User: The target is a phasin protein from Neptunomonas: MREDMIKDMTEKMKPITTMAEVNKSTAEQLISIQTEYMTDMFNAGVAQMKALSEVKEPKAAFELQIKYFKDLEARLNNVAEKDMATLAAAKEQFMDLIEKSVSEMTEVYGLDNVTKFMQTSQEKLEEVTKSFSPEMIGKKPPSTAKTASQKSAH

The starting design is a 90-residue minibinder: SNEDVKEVAKELAKILKSIDIEEFKKLKEKIKEIIKIYKSFIEKAPDPDGKFAKIARRKIEILEAQLRNLEYVNFIEDFIKFFEDIINSN

Predicted starting complex, target first:
Amino acid sequence: MREDMIKDMTEKMKPITTMAEVNKSTAEQLISIQTEYMTDMFNAGVAQMKALSEVKEPKAAFELQIKYFKDLEARLNNVAEKDMATLAAAKEQFMDLIEKSVSEMTEVYGLDNVTKFMQTSQEKLEEVTKSFSPEMIGKKPPSTAKTASQKSAH
Amino acid sequence: SNEDVKEVAKELAKILKSIDIEEFKKLKEKIKEIIKIYKSFIEKAPDPDGKFAKIARRKIEILEAQLRNLEYVNFIEDFIKFFEDIINSN
């Protein structure tokens, strides 16, 4: 029994546990973004109802409502950009970690065993890959690339 | 040696079994609830084909993508089985 061998193999399989951590963190960030937006929408809606109750002329009420919807659209689009940036950062980490995982498993356990694993897992892997479709990520306006909310693994 | 490879596989399987799979399930349920809320927003929108509804559908697609990513917990079970098959090989 070799503690050095176990330590070395544990380090080589670290990408697997890191992918679980990245996945959890990405989900938590997305949930937080939506929760914050819903709170903002609720507060804006209350303020709008108050503003509308104080307006006496139908034309002024209509203009207030148009402005309100334009503001909601801008906020929703901003939040969607944050969502896309969050997924793009996770995609980069997932692709790196998947490649490392397969390489390290092949080195230790041989191509035949890893090929069997990949065949068993192919549907699940395709579903994960589909989540990062270029159509979903590449359609957005210039990303908010200056955001550092999700640090890359250095 | 063959016995050393099996001992490594036992330790790696143990590490993977320590991952909290139930937390992944809780995160999935939270995201599903949020998707339901956005679907309700679309249903109640003044214009179901308008810009607001289109953006809300895009957000649903993003959240559904993360739901698929959270199926990664199933890979952990596959990794455990891979190591267990090695442990039990003759």

What does the site look like?

Advisor: It is a long, helical and largely nonpolar surface. The binder's first helix lies near the target's Met5 and Met9, its second along Ala27 to Met38, and its third runs from Leu76 past Asn23 to Phe117. All structures and binding outcomes here are computer predictions, not measurements.

User: The first step is L27R+E61D+F75L. The binder's Leu27 touches the target's Lys24 and Ala27, Glu61 grazes Met136, and Phe75 meets Ser121 and Leu125. What happens?

Advisor: Predicted affinity holds level, so the parent sequence stays. Arg27 pairs with the target's Glu28, but Leu75 loses Leu125 and a salt bridge to Lys124 disappears elsewhere. Gains and losses may cancel.

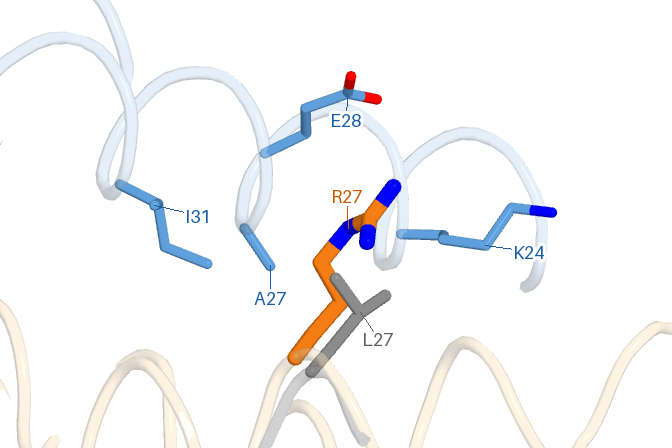
L27R beside the target's Lys24, Ala27, Glu28 and Ile31, with the old side chain gray, the new one orange and target residues blue. Only one of the repeated predictions is pictured each time, with dashes for its possible hydrogen bonds; only those that persist from model to model count as bonds in the text.

User: What about Y38K+L63I? The binder's Tyr38 hydrogen-bonds to the target's Gln34 and lies against Tyr37 and Met38, while Leu63 touches Gln34.

Advisor: The predicted effect is strongly negative, and both changes are dropped. Ile63 still meets the target's Gln34, and Lys38 keeps the hydrogen bond but none of the packing. Losing the ring is the likelier cause.

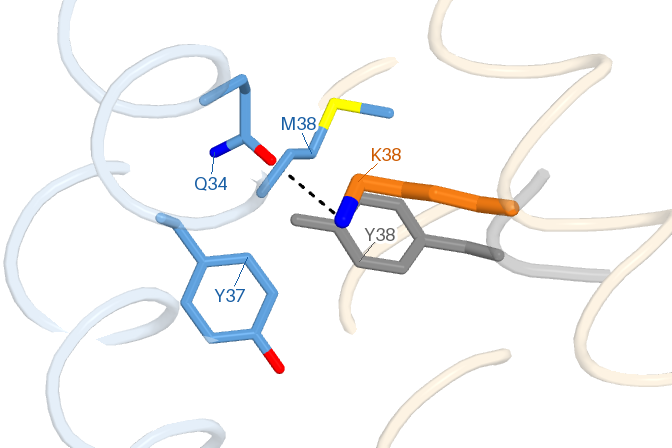
Y38K with the target's Gln34, Tyr37 and Met38.

User: Next is I34F+F52Q. The binder's Ile34 rests on the target's Ile31 and Gln34, and Phe52 on Leu76.

Advisor: This outperforms in silico and becomes the parent sequence. Phe34 spans the target's Gln34, Thr35 and Met38, while Gln52 still reaches Leu76. The broader ring may cover that helix better, though the two changes cannot be separated.

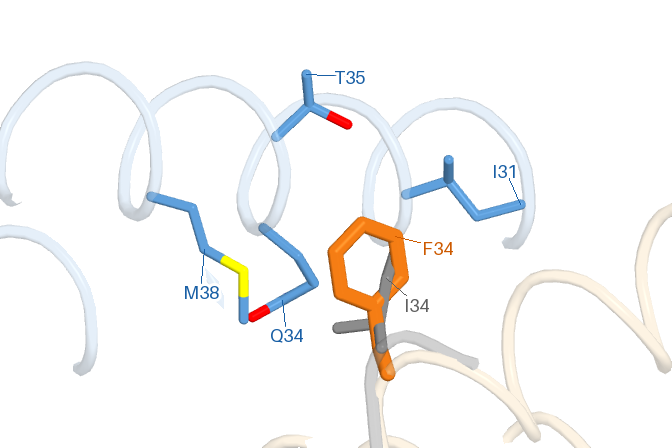
I34F with the target's Ile31, Gln34, Thr35 and Met38.

User: And E23K+I31L+N74D? The binder's Glu23 forms a salt bridge with the target's Lys24 near Glu28, Ile31 touches Ala27 and Ile31, and Asn74 has no stable partner.

Advisor: Predicted affinity falls sharply, so none is kept. The binder docks differently, with Lys23 on the target's Ile31, Leu31 on Met38 and Asp74 grazing Lys124. Reversing the charge beside the target's Lys24 may contribute.

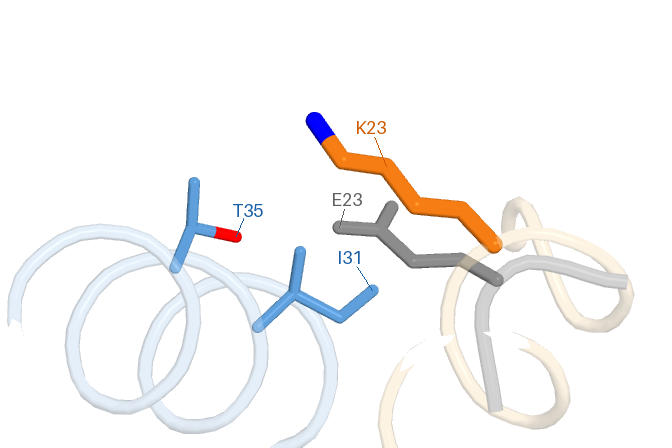
E23K with the target's Ile31 and Thr35, the two binders superimposed.

User: How does Y38I+L70Y+F79L fare? The binder's Tyr38 holds the target's Gln34, Tyr37 and Met38, Leu70 touches Ala27, and Phe79 meets Ile16, Met105 and Phe117.

Advisor: It is expected to be a much weaker binder and is discarded. No reliable binding arrangement emerges, so contacts cannot explain the result. Removing two interface rings while adding bulk opposite the target's Ala27 could all matter.

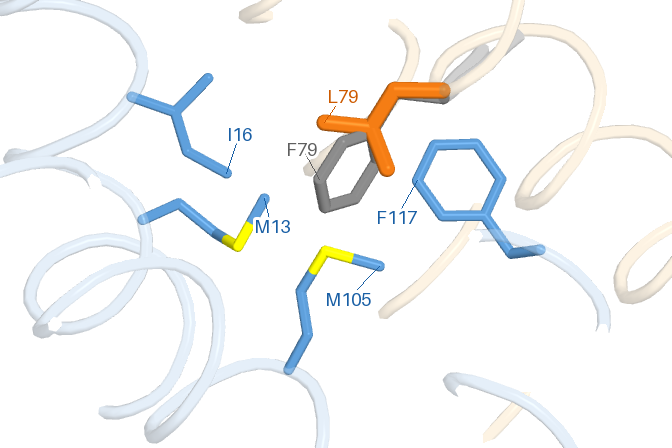
F79L with the target's Met13, Ile16, Met105 and Phe117.

User: What does N69L do alone? The binder's Asn69 touches the target's Phe94 and hydrogen-bonds to Ser131 and, through its backbone, to Asn23.

Advisor: The predicted effect is neutral, and Asn69 stays. Leucine keeps the backbone bond and the contact with the target's Phe94, so the lost bond to Ser131 seems dispensable.

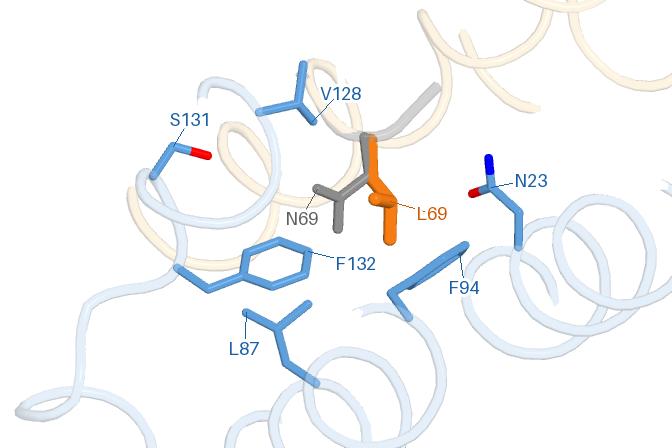
N69L with the target's Asn23, Phe94 and Ser131.

User: Then comes K59I. The binder's Lys59 hydrogen-bonds to the target's Gln34, forms a salt bridge with Asp83, and touches Tyr37 and Val79.

Advisor: Predicted affinity rises, and Ile59 joins the parent sequence. It sits against the target's Leu76, Val79 and Ala80, while the binder's Gln52 gains a bond to the backbone of Phe69. Burying a charge is costly, so this nonpolar patch probably suits isoleucine better despite the lost polar bonds.

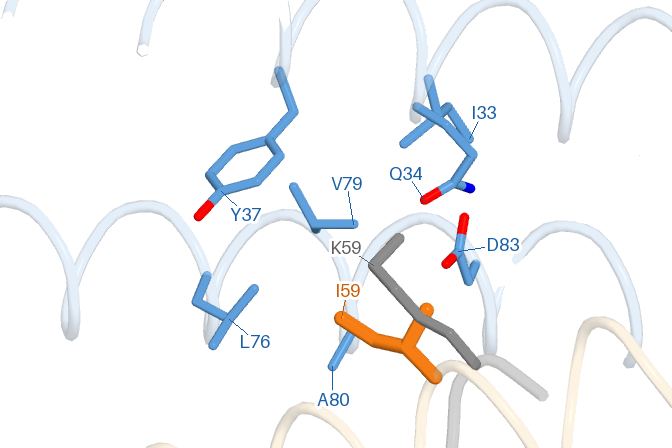
K59I with the target's Gln34, Leu76, Val79, Ala80 and Asp83.

User: What of V8F+Q66Y+Y72L? The binder's Val8 touches the target's Met5 and Met9. Gln66 bonds to Asn23's side chain and backbone and touches Thr26, Ala27 and Leu30. Tyr72 bonds to Ile16's backbone and meets Met19, Ala20 and Leu125.

Advisor: It underperforms in silico and is set aside. Phe8 reaches the target's Val108 and Tyr109, but Tyr66 loses the bond to Asn23's backbone, and Leu72 meets only Ala20 and Asn23. Either loss might outweigh the added packing.

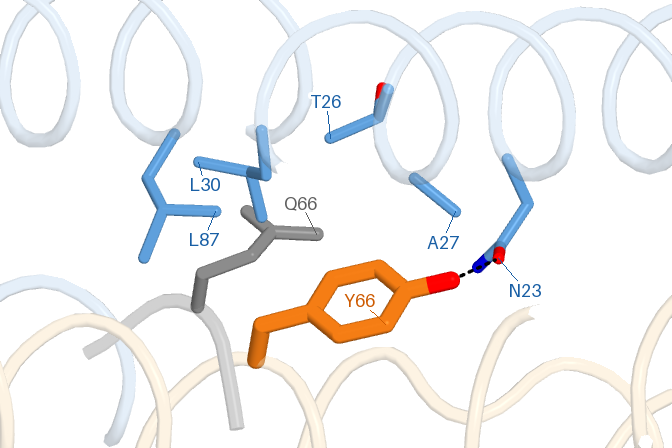
Q66Y with the target's Asn23, Thr26, Ala27, Leu30 and Leu87.

User: And A65V+R68F? Both binder residues just brush the target's Ser131, and Ala65 also grazes Leu87.

Advisor: Predicted affinity hardly moves, leaving the parent sequence intact. Val65 meets the target's Leu87, Lys124 and Leu125, and Phe68 lies along Phe117, Thr120, Ser121 and Lys124. Losses elsewhere, including the binder's Glu23 salt bridge, may offset this.

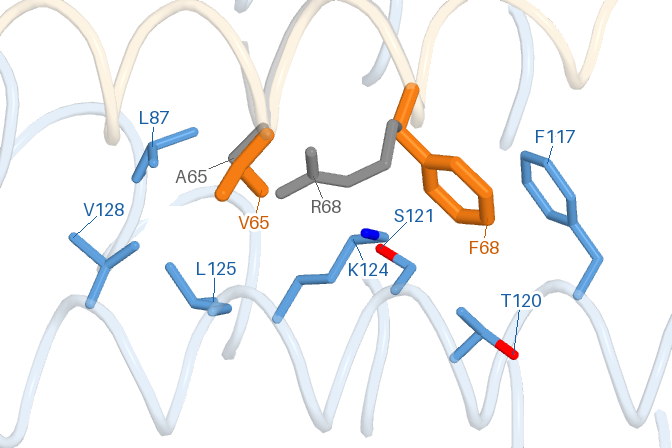
R68F and A65V with the target's Leu87, Phe117, Lys124 and Leu125, the two binders superimposed.

User: How about L70H+Y72I? The binder's Leu70 touches the target's Ala27, and Tyr72 contacts Ile16, Met19, Ala20 and Leu125.

Advisor: It underperforms badly in silico, and neither change is kept. The binder shifts, leaving His70 without a lasting partner and Ile72 on the target's Leu30. A polar side chain at 70 or the missing ring at 72 may loosen the third helix's hold.

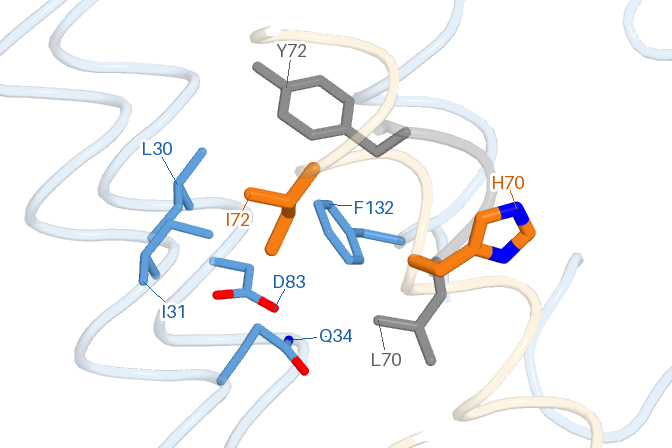
Y72I and L70H with the target's Leu30, Ile31 and Gln34, the two binders superimposed.

User: What about Y72F alone, removing the hydroxyl from that same tyrosine?

Advisor: It is expected to bind about equally, so Tyr72 remains. Phe72 loses the bond to the target's Ile16 but still covers Met19 and Ala20, suggesting that the hydroxyl adds little.

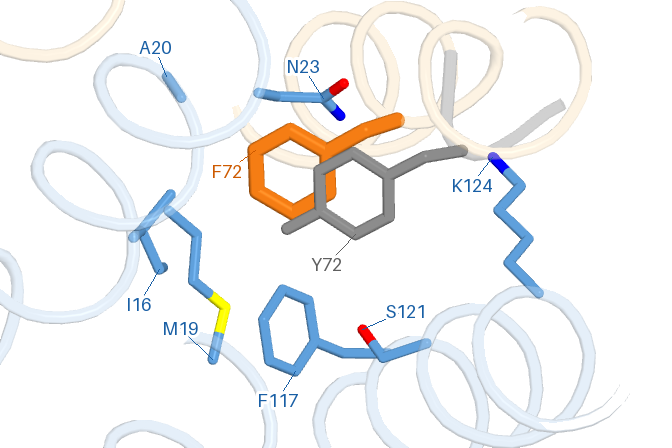
Y72F with the target's Ile16, Met19 and Ala20.

User: Next is E11K+L27F+I59Q. The binder's Glu11 touches the target's Ile6, Leu27 meets Lys24, Ala27 and Ile31, and Ile59 meets Leu76, Val79 and Ala80.

Advisor: Predicted affinity falls steeply, and all three are dropped. Lys11 and Phe27 keep the old contacts, while Gln59 bonds to the target's Asp83 but leaves Leu76 and Val79. That fits a nonpolar preference at 59, although the other changes may share responsibility.

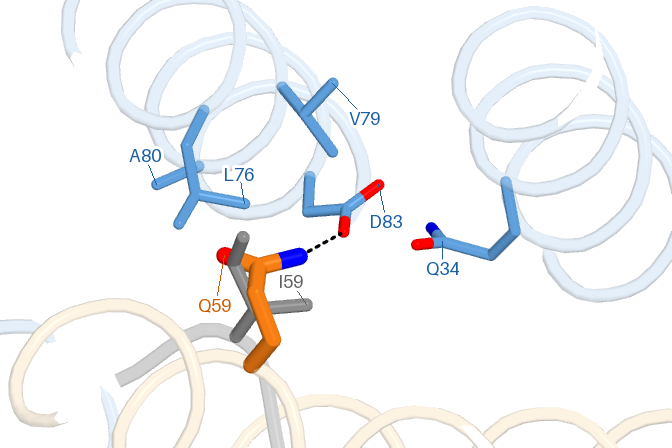
I59Q with the target's Leu76, Val79, Ala80 and Asp83.

User: And Y38N+I62L+Q66L? The binder's Tyr38 and Gln66 hydrogen-bond to the target's Gln34 and Asn23 respectively, and Ile62 touches Asp83, Met84 and Leu87.

Advisor: The predicted effect is heavily negative, so the parent sequence stands. Asn38 makes no steady contact, Leu62 moves to the target's Ala80, and Leu66 meets Leu30 and Leu87 without bonding to Asn23. Two likely anchors go at once.

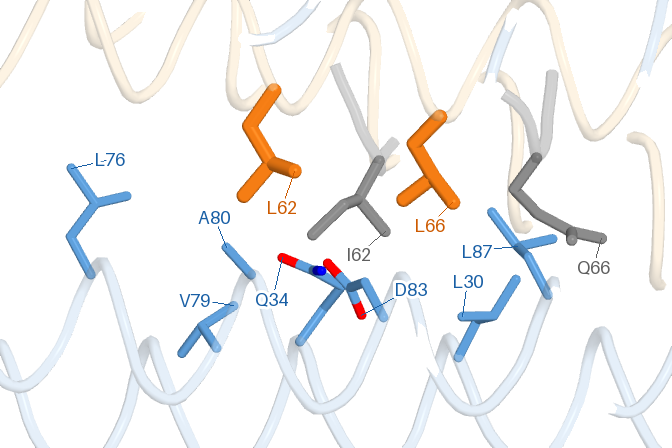
Q66L and I62L with the target's Leu30, Ala80, Asp83 and Leu87.

User: What does E7Y+I31L+L63I do? The binder's Glu7 pairs with the target's Arg2, Ile31 touches Ala27 and Ile31, and Leu63 touches Gln34.

Advisor: It performs on a par in silico and is not adopted. Tyr7 meets the target's Ile6, Leu31 keeps Ile31, and Ile63 keeps Gln34. I31L and L63I seem tolerable here, which points toward their companions in the earlier steps.

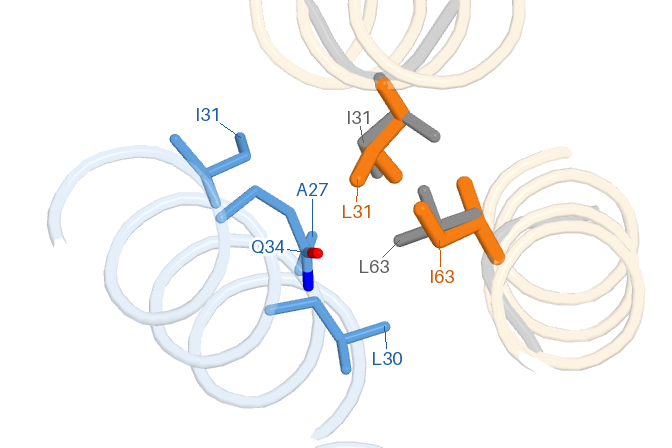
I31L and L63I with the target's Ala27, Leu30, Ile31 and Gln34, the two binders superimposed.

User: What about I62A+R68F+Y72F? The binder's Ile62 touches the target's Asp83, Met84 and Leu87, Arg68 brushes Ser131, and Tyr72 contacts Ile16, Met19, Ala20 and Leu125.

Advisor: This is expected to be a stronger binder, and all three changes carry forward. Ala62 touches only the target's Met84, Phe68 meets Phe117, Thr120 and Lys124, and Phe72 reaches Ile16, Met19, Ala20, Val114 and Phe117. Neither phenylalanine improved the prediction earlier, so the gain may come from pairing them around the target's Phe117, from the smaller residue at 62, or both.

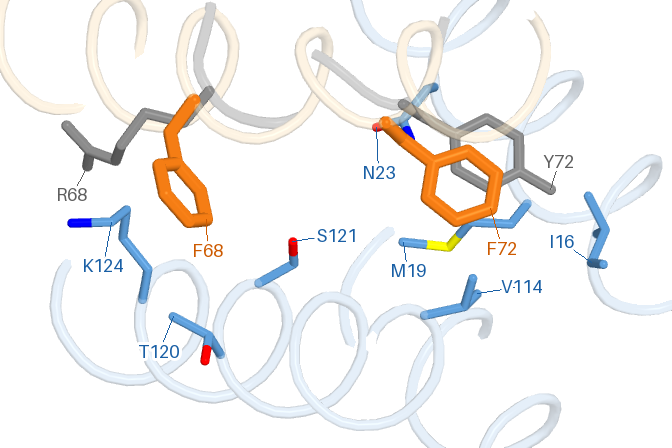
Y72F and R68F with the target's Ile16, Met19, Val114, Thr120 and Lys124, the two binders superimposed.

User: Which design is best overall?

Advisor: That one, carrying I34F+F52Q+K59I+I62A+R68F+Y72F. It far outperforms the start in silico, with a confidently modelled interface: SNEDVKEVAKELAKILKSIDIEEFKKLKEKIKEFIKIYKSFIEKAPDPDGKQAKIARRIIEALEAQLFNLEFVNFIEDFIKFFEDIINSN

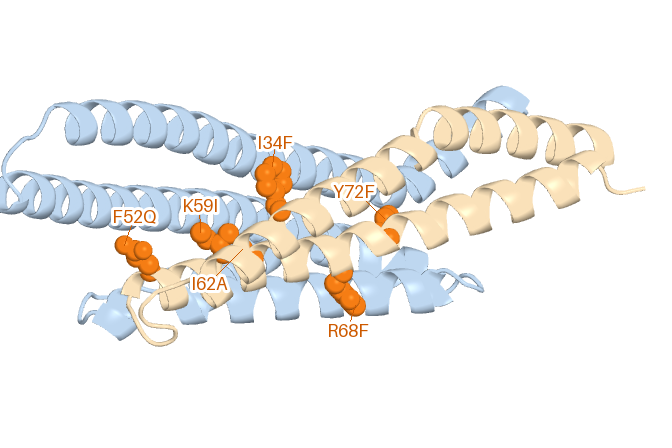
The final complex, with the target pale blue, the binder pale orange and side chains that differ from the start as orange spheres.

User: So what does this target want from a binder?

Advisor: The predictions favor broad nonpolar packing with a few well-placed hydrogen bonds. The cleanest evidence is for isoleucine at binder position 59, facing the target's Val79 and Ala80. They also favor Phe34 and Tyr38 against the target's Gln34 to Met38, Gln66 bonding to Asn23, and a ring at 72 over Met19 and Ala20. Gln52, Ala62 and Phe68 belong to the best design, though none was tested alone.

Avoid replacing Tyr38 or Gln66, putting a polar residue at 59, swapping the ring at 72 for an aliphatic side chain, or placing lysine at 23. These warnings rest mostly on combined changes, so each is tentative.